# Tuning a nanobody against a bacterial DUF354 protein

The target was a bacterial DUF354 domain-containing protein.

Target sequence: MKKLLLFFSHKLIPEQIKAAKEIGIEEFVYLPPDLQTLFSNVPPDLGSLRNYAKPLVDFLQENTKKGDFALIQGDFGLCCILVNEAKKLGVVPVYATTKRIVKERNIDGKVAKYSEFQFVRFRRYE

Starting nanobody, numbered sequentially along the chain rather than by an antibody scheme: EVQLVESGGGLVQPGGSLTLSCAASGFTVSSALMAWYRQAPGKKRELVAYIILGDNKDYMDSVKGRFTISRDNAKNSVYLQMNSLRAEDTAVYYCAKIGNKGGGGYGGSYVYWGQGTLVTVSS

Structure prediction before any mutation:
């Protein structure tokens, strides 16, 4: 019965879908294309995000019930607005954590080191 | 192919008005984040106004009450009505489409720019 609203600029990977189901999420709600553009492309020149965020706040209000979840990860100011609104609605705001893993590859007999970031869990905004 | 063509710039006296137009092709303006930017000589390009989703729009503080952004979905065009023009509004004005395809993109914003149209506010 619980939904996860996706204020997020990446596709969910299988590990994230699995993690969401383990905490009782049964439905994933993506932003409509217009709202996705708004969320993912916050202009850095804006001095205030109150008017900019209104359609996203409305979407959160209209598509959630108390006890639902919202994955909120993106521009810091926009996320702050959405997290505060989610808390007022009784919606659980979360973000995806990762850990850095250093790996090595042999490329033509040479060792190359590179970093990968692995999803660990959804963590609640406190 | 995304194309943005600005028109309507010119020389105008302080207190005057101009309407800038932006004809878009290769996408539908009704579903896009559209904006006007400007760049005065020696300054950074700065956001003037944006519009998305019907009437969701806002302006930089120095132009509020004087400038109005709008769009005509049937003509696939965006406009900037500039009233009560001041010398500091002198700049090249650019139409912009902000964003990429949603749903999986990683990274920052893409901006598609028009060629720009010069607005000169001078006595």
């Amino acid at each position: 019965m619980k939904k996860l609203l996706l204020f997020f600029s990446h596709k969910l990977i299988p590990e994230q879908i699995k993690a969401a189901k383990e905490i009782g999420i049964e439905e994933f709600v993506y932003l409509p294309p217009d709202l996705q553009t708004l969320f993912s492309n916050v202009p850095p020149d804006l001095g205030s995000l109150r008017n900019y965020a209104k359609p996203l706040v409305d979407f959160l209000q209209e598509n959630t019930k108390k006890g639902d979840f919202a994955l909120i990860q993106g521009d810091f100011g926009l996320c702050c607005i959405l997290v505060n609104e989610a808390k007022k609605l009784g919606v659980v705001p979360v973000y995806a954590t990762t850990k850095r893993i250093v790996k090595e590859r042999n490329i033509d007999g040479k060792v190359a080191k590179y970093s990968e970031f692995q999803f660990v869990r959804f963590r609640r905004y406190e | 192919e995304v194309q943005l063509v600005e028109s309507g710039g010119g020389l105008v006296q302080p207190g005057g008005s101009l309407t800038l137009s932006c004809a878009a092709s290769g996408f539908t303006v009704s579903s896009a984040l559209m904006a006007w930017y400007r760049q005065a000589p020696g300054k950074k390009r700065e956001l003037v106004a944006y519009i998305i989703l019907g009437d969701n729009k806002d302006y930089m503080d120095s132009v509020k009450g004087r400038f109005t952004i709008s769009r005509d979905n049937a003509k696939n065009s965006v406009y900037l009505q500039m009233n009560s023009l001041r010398a500091e509004d002198t700049a090249v004005y650019y139409c912009a489409k902000i964003g990429n395809k949603g749903g999986g993109g990683y990274g920052g914003s893409y901006v598609y720019w028009g060629q720009g149209t010069l607005v000169t506010v001078s006595s």

Every structure and binding effect described here was computed, not measured.

## CDR2 and the target's helical surface

The first mutant combined Y50->T, L53->I and G105->N, and it came out far behind the starting design in the prediction. In the binder's CDR2, Y50 had rested against target L46 and Y52 and hydrogen-bonded to the latter's backbone, while binder L53 lay against target D34, L35 and P55. Binder G105, in CDR3, only grazed target S9. The mutant could not be placed reliably, so its contacts were unknown. Threonine has much less reach than tyrosine, which may have mattered, but any of the substitutions could have contributed. The starting design remained the parent sequence.

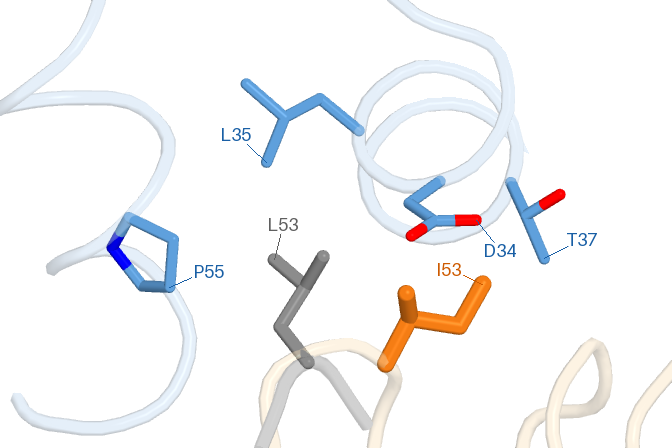
Binder L53->I is shown beside target D34, L35, T37 and P55, with the old side chain gray, the new one orange and target residues blue. The close-ups each come from a single predicted structure, whose polar contacts are dashed; some don't hold up in repeat predictions, and the text doesn't count them.

Together, Y50->D, Y106->H and Y110->R were predicted to diminish binding sharply. In the binder's CDR3, Y106 had leaned on target H10, whereas Y110 had no consistent partner. No dependable pose emerged. Aspartate at binder position 50 would put a charge where a ring had met largely nonpolar side chains, and shielding an unpaired charge from water is usually costly.

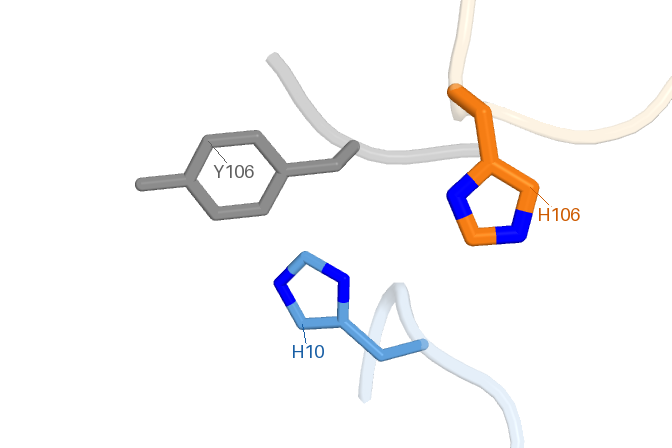
Binder Y106->H appears next to target H10, with the mutant laid onto the parent's pose.

A mutant carrying S31->Y, Y50->F and G105->T was far inferior by the score, and its position on the target was uncertain. Phenylalanine kept the ring of binder Y50 but lacked the hydroxyl needed for a side-chain hydrogen bond. That did not prove the hydroxyl essential, because binder S31 and G105, which had brushed target D34 and S9 respectively, both grew bulkier at the same time.

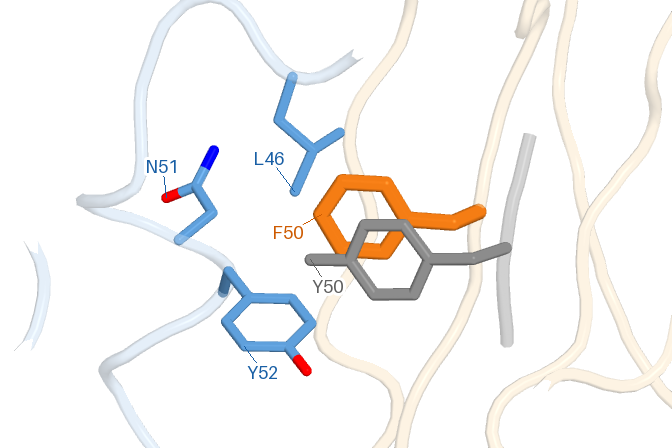
Binder Y50->F is drawn among target L46, N51 and Y52.

## CDR3 and the target loops bearing H10 and N41

With G99->L and Y110->L, both in CDR3, the nanobody came out far behind the parent sequence in the prediction. Binder G99 had only skimmed target N41, binder Y110 had no steady contact, and the mutant gave no trustworthy pose. Contacts therefore did not explain the loss. Glycine allows backbone angles that leucine disfavors, so a change in loop shape was one possibility.

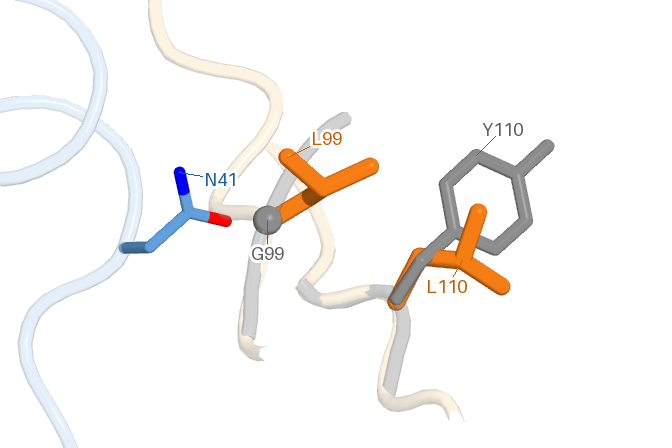
Binder G99->L and Y110->L are shown with target N41, with the mutant superimposed on the parent's pose.

The combination of Y50->N, Y106->T and S109->N was predicted to diminish binding greatly. It removed the binder rings that had met target L46, Y52 and H10, and it replaced a serine that had hydrogen-bonded to target N41. No new contacts could be assigned with confidence. Small polar side chains probably could not cover the surface that the tyrosines had occupied.

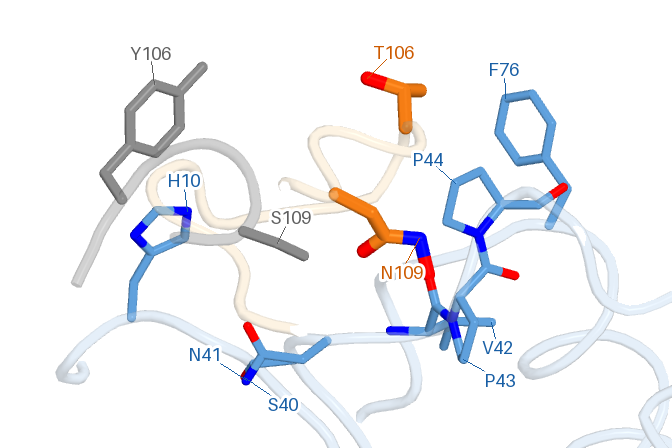
Binder S109->N and Y106->T appear with target H10, F76 and the stretch from S40 to P44.

Next came N56->Y, N100->P and S109->A, a mutant that was inferior by the score. Binder N56, in CDR2, had sat against target P55. Target N41 had received a light touch from binder N100 as well as the hydrogen bond from binder S109. With the new pose unresolved, the bulk of tyrosine, the backbone restriction of proline and the missing serine hydroxyl all remained possible causes.

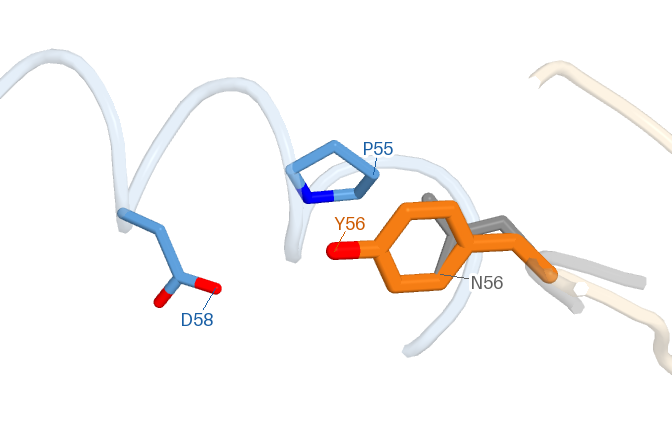
Binder N56->Y is shown near target P55 and D58.

Pairing G103->L with S109->N left the design behind the parent sequence in the prediction. Binder G103 had no regular target partner, and the mutant lacked a convincing placement. Asparagine can form hydrogen bonds, but it is longer than serine and may have fitted poorly beside target N41. The leucine could equally have disturbed CDR3.

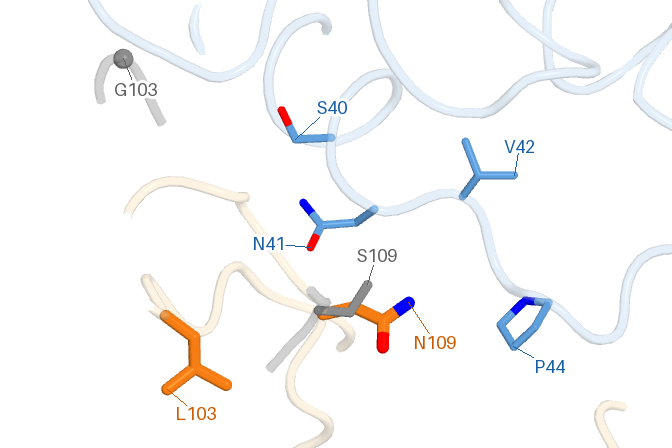
Binder S109->N and G103->L are drawn with target S40, N41, V42 and P44.

## CDR1 and the target helix around D34

The L33->S and G102->T mutant was far inferior by the score. Binder L33, in CDR1, had made only glancing contact with target T37, N41 and Y52, and binder G102 had none that persisted. These contacts explained little, and no reliable new pose was available. The leucine may have supported neighboring binder side chains in a way that serine could not. The parent sequence was still the starting design.

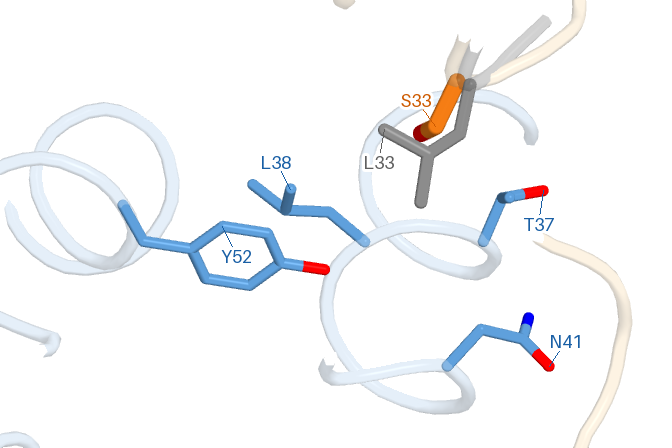
Binder L33->S is shown amid target T37, L38, N41 and Y52.

The substitutions S31->T and S109->A were together predicted to boost binding. Where binder S31 had merely brushed target D34, T31 packed against it and formed a hydrogen bond. Threonine keeps a hydroxyl, a good partner for aspartate, and adds a methyl group that can restrict its orientation. Binder A109 gave up the hydrogen bond to target N41 and retained only a faint contact.

Elsewhere, binder L33 gained packing against target L38, and binder I52 against target Y52 and P55, while binder L47 lost its backbone hydrogen bond to target D45. The threonine was a plausible source of the gain, although it was never tested alone. Both substitutions entered the parent sequence.

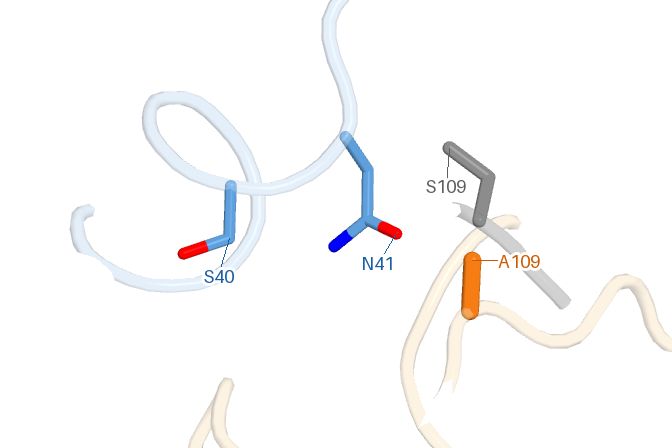
Binder S109->A appears beside target S40 and N41.

## CDR2 and the patch around target L38, Y52 and P55

On this new background, I52->V with K101->I came out far behind in the prediction. Binder I52 had nestled against target L38, Y52 and P55, whereas binder K101, in CDR3, had no stable contact. Valine is one carbon smaller than isoleucine and might have filled that patch less well in this setting. Without a credible pose, however, the contacts could not settle which substitution was responsible.

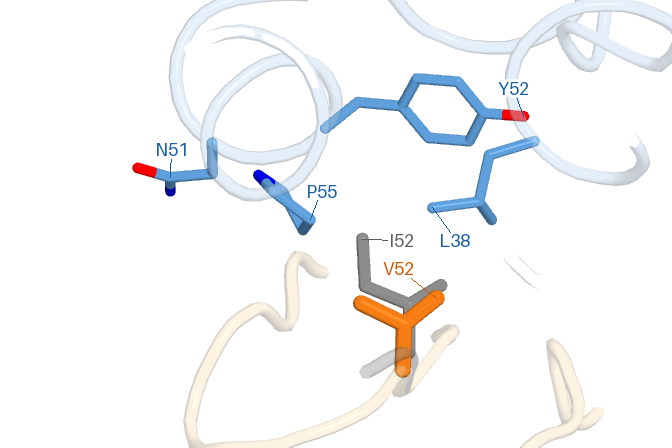
Binder I52->V is shown with target L38, N51, Y52 and P55, with the mutant laid onto the parent's pose.

Combining Y50->L, L53->G and G104->L was predicted to diminish binding severely. Binder Y50 still had its packing and its hydrogen bond to the backbone of target Y52. Binder L53 lay on target L35 and P55, and binder G104 just reached target P33 and Q36. The mutant's placement was uncertain. Leucine at position 50 preserved nonpolar character but neither the flat ring nor the hydroxyl, a possible cost alongside the other changes.

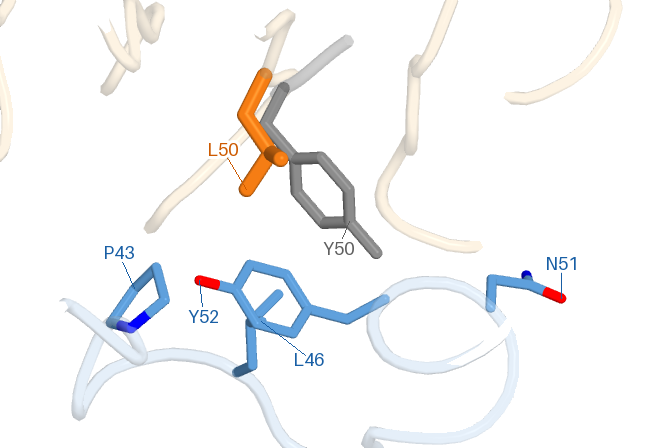
Binder Y50->L is drawn with target P43, L46, N51 and Y52.

The mutant with L33->I, I52->R and G104->S proved far inferior by the score. Binder L33 and I52 had both pressed against target L38 and Y52, so this shared patch was altered from two sides. No clear binding pose resulted. A long, charged arginine seemed a poor match for that largely nonpolar surface, and isoleucine, which branches closer to the backbone than leucine, may also have changed the fit.

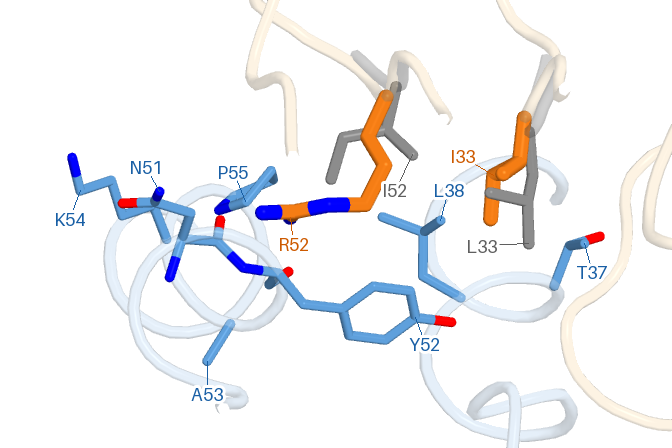
Binder I52->R and L33->I, overlaid on the parent's pose, appear with target T37, L38 and N51 through P55.

When L53->T was joined by I98->L, the design came out far behind in the prediction. Binder L53 had contacted target L35 and P55, while binder I98, in CDR3, had rested on target N41 and P43. The new contacts could not be determined. Although leucine and isoleucine have the same atoms, their different shapes might have mattered against the rigid proline at target position 43. An effect of the threonine could not be excluded.

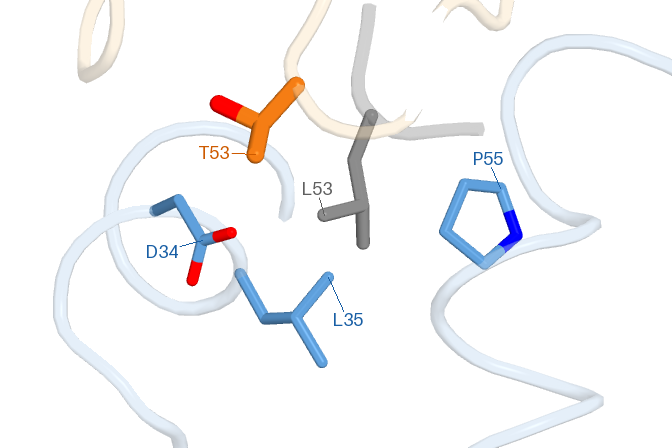
Binder L53->T is shown near target D34, L35 and P55.

A mutant combining V29->F, I52->V and L53->G was superior to the parent sequence by the score. The nanobody shifted on the target. Binder I52 had contacted target L38, Y52 and P55, but V52 met target D34, T37 and L38. Binder G53 surrendered the leucine's packing on target L35 and P55 and only grazed target D34. Position 29, in the binder's CDR1, made no steady target contact before or after.

In the shifted pose, binder T31 gained a backbone hydrogen bond to target T37 and stopped packing on target D34. Binder L33 exchanged target L38 for N41. In the binder's framework, Y37 gained a hydrogen bond to target D45, while L47 ceased to pack against that residue.

Both I52->V and L53->G had appeared in much poorer mutants, so their effects seemed to depend on the accompanying substitutions. Shrinking the neighbors together may have made room for the shift, or F29 may have reshaped CDR1. All three were carried into the parent sequence.

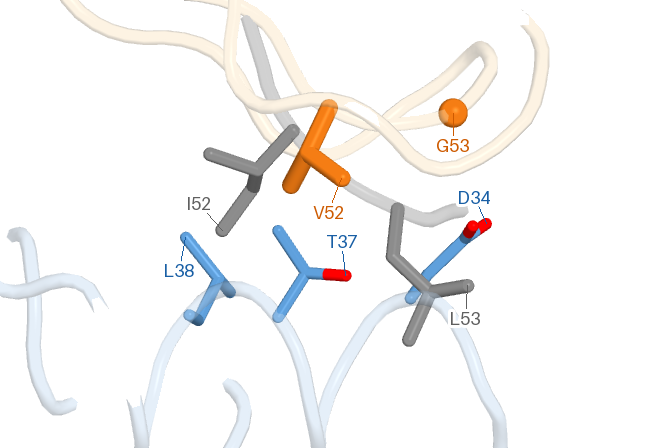
Binder I52->V and L53->G appear with target D34, T37 and L38, with the old binder laid onto the new pose.

The set N56->I, K101->I and V111->T was predicted to boost binding. Binder N56 had by then been lying against target L38 and P55, and I56 kept only the L38 contact. Replacing a polar amide with a hydrocarbon plausibly suited that leucine. Binder L33 also gained packing on target Y52, while binder V52 lost it on target L38. Neither CDR3 position, 101 or 111, touched the target steadily before or after, though indirect effects were possible. The parent sequence took on all three substitutions.

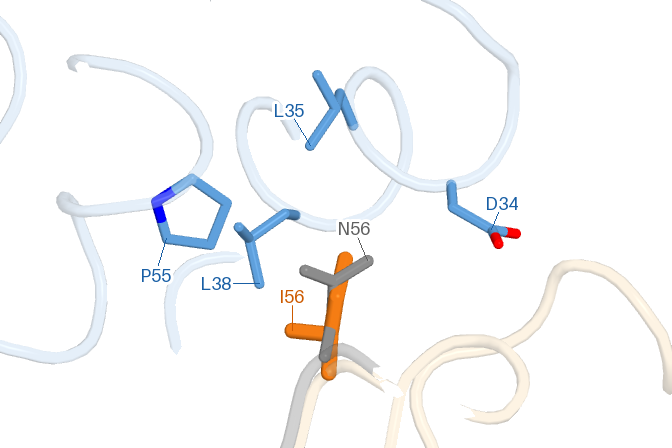
Binder N56->I is drawn with target D34, L35, L38 and P55.

With A32->D and Y50->M, the nanobody came out far behind that parent sequence in the prediction. The contacts changed too little to explain this. Binder D32 brushed target T37 as alanine had, binder M50 lay against target Y52 as tyrosine had, and binder I56 gained contact with target D34. Binder Y50 had already lost its hydrogen bond in the parent, so any cost at that position more likely reflected the missing ring. A new charge in CDR1 was another candidate. Neither substitution was kept.

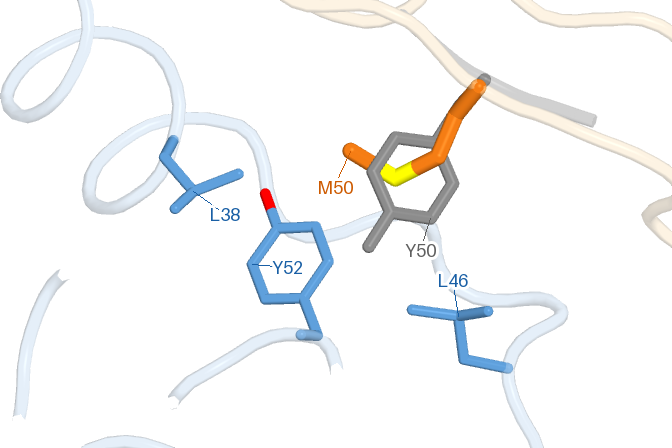
Binder Y50->M is shown beside target L38, L46 and Y52.

## The interface as a whole

The best design carried V29->F, S31->T, I52->V, L53->G, N56->I, K101->I, S109->A and V111->T. It came out far ahead of the starting nanobody in the prediction, and its interface was modelled with moderate confidence.

Final sequence: EVQLVESGGGLVQPGGSLTLSCAASGFTFSTALMAWYRQAPGKKRELVAYIVGGDIKDYMDSVKGRFTISRDNAKNSVYLQMNSLRAEDTAVYYCAKIGNIGGGGYGGAYTYWGQGTLVTVSS

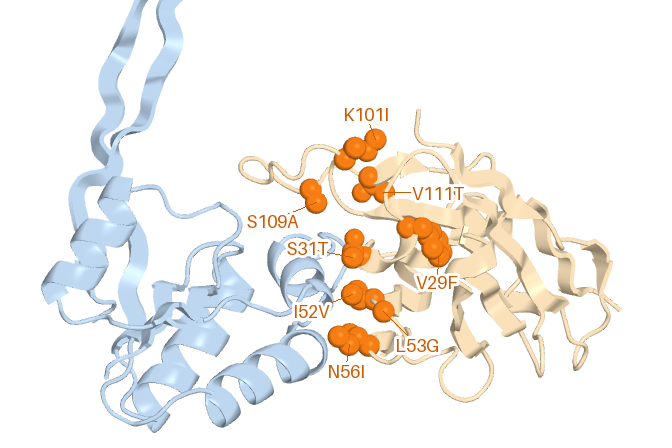
The whole final complex is shown with the target pale blue, the binder pale orange and side chains that differ from the start as orange spheres.

Against this target, the predictions favored nonpolar packing supported by a few hydrogen bonds. On the target's helical surface, that meant an aromatic binder Y50 against target Y52, a compact binder V52 against target D34 and T37, and a hydrophobic binder I56 against target L38. Aliphatic side chains also covered the neighboring loop: binder L33 bridged target N41, P43 and Y52, binder I98 met target P43, and binder L47 met target L46. The polar links came from binder T31, through a backbone hydrogen bond to target T37, and from binder tyrosines Y37 and Y106, bonded to target D45 and H10 respectively. The hydrogen bond from binder S109 was dispensable, at least alongside T31.

The predictions disfavored every mutant that replaced binder Y50, L33, I98 or Y106, put arginine at position 52, or substituted a CDR3 glycine. Because no substitution was tested alone, these were cautions rather than firm rules. Smaller side chains at binder positions 52 and 53 were favored only when they arrived together, with F29 and a shifted pose.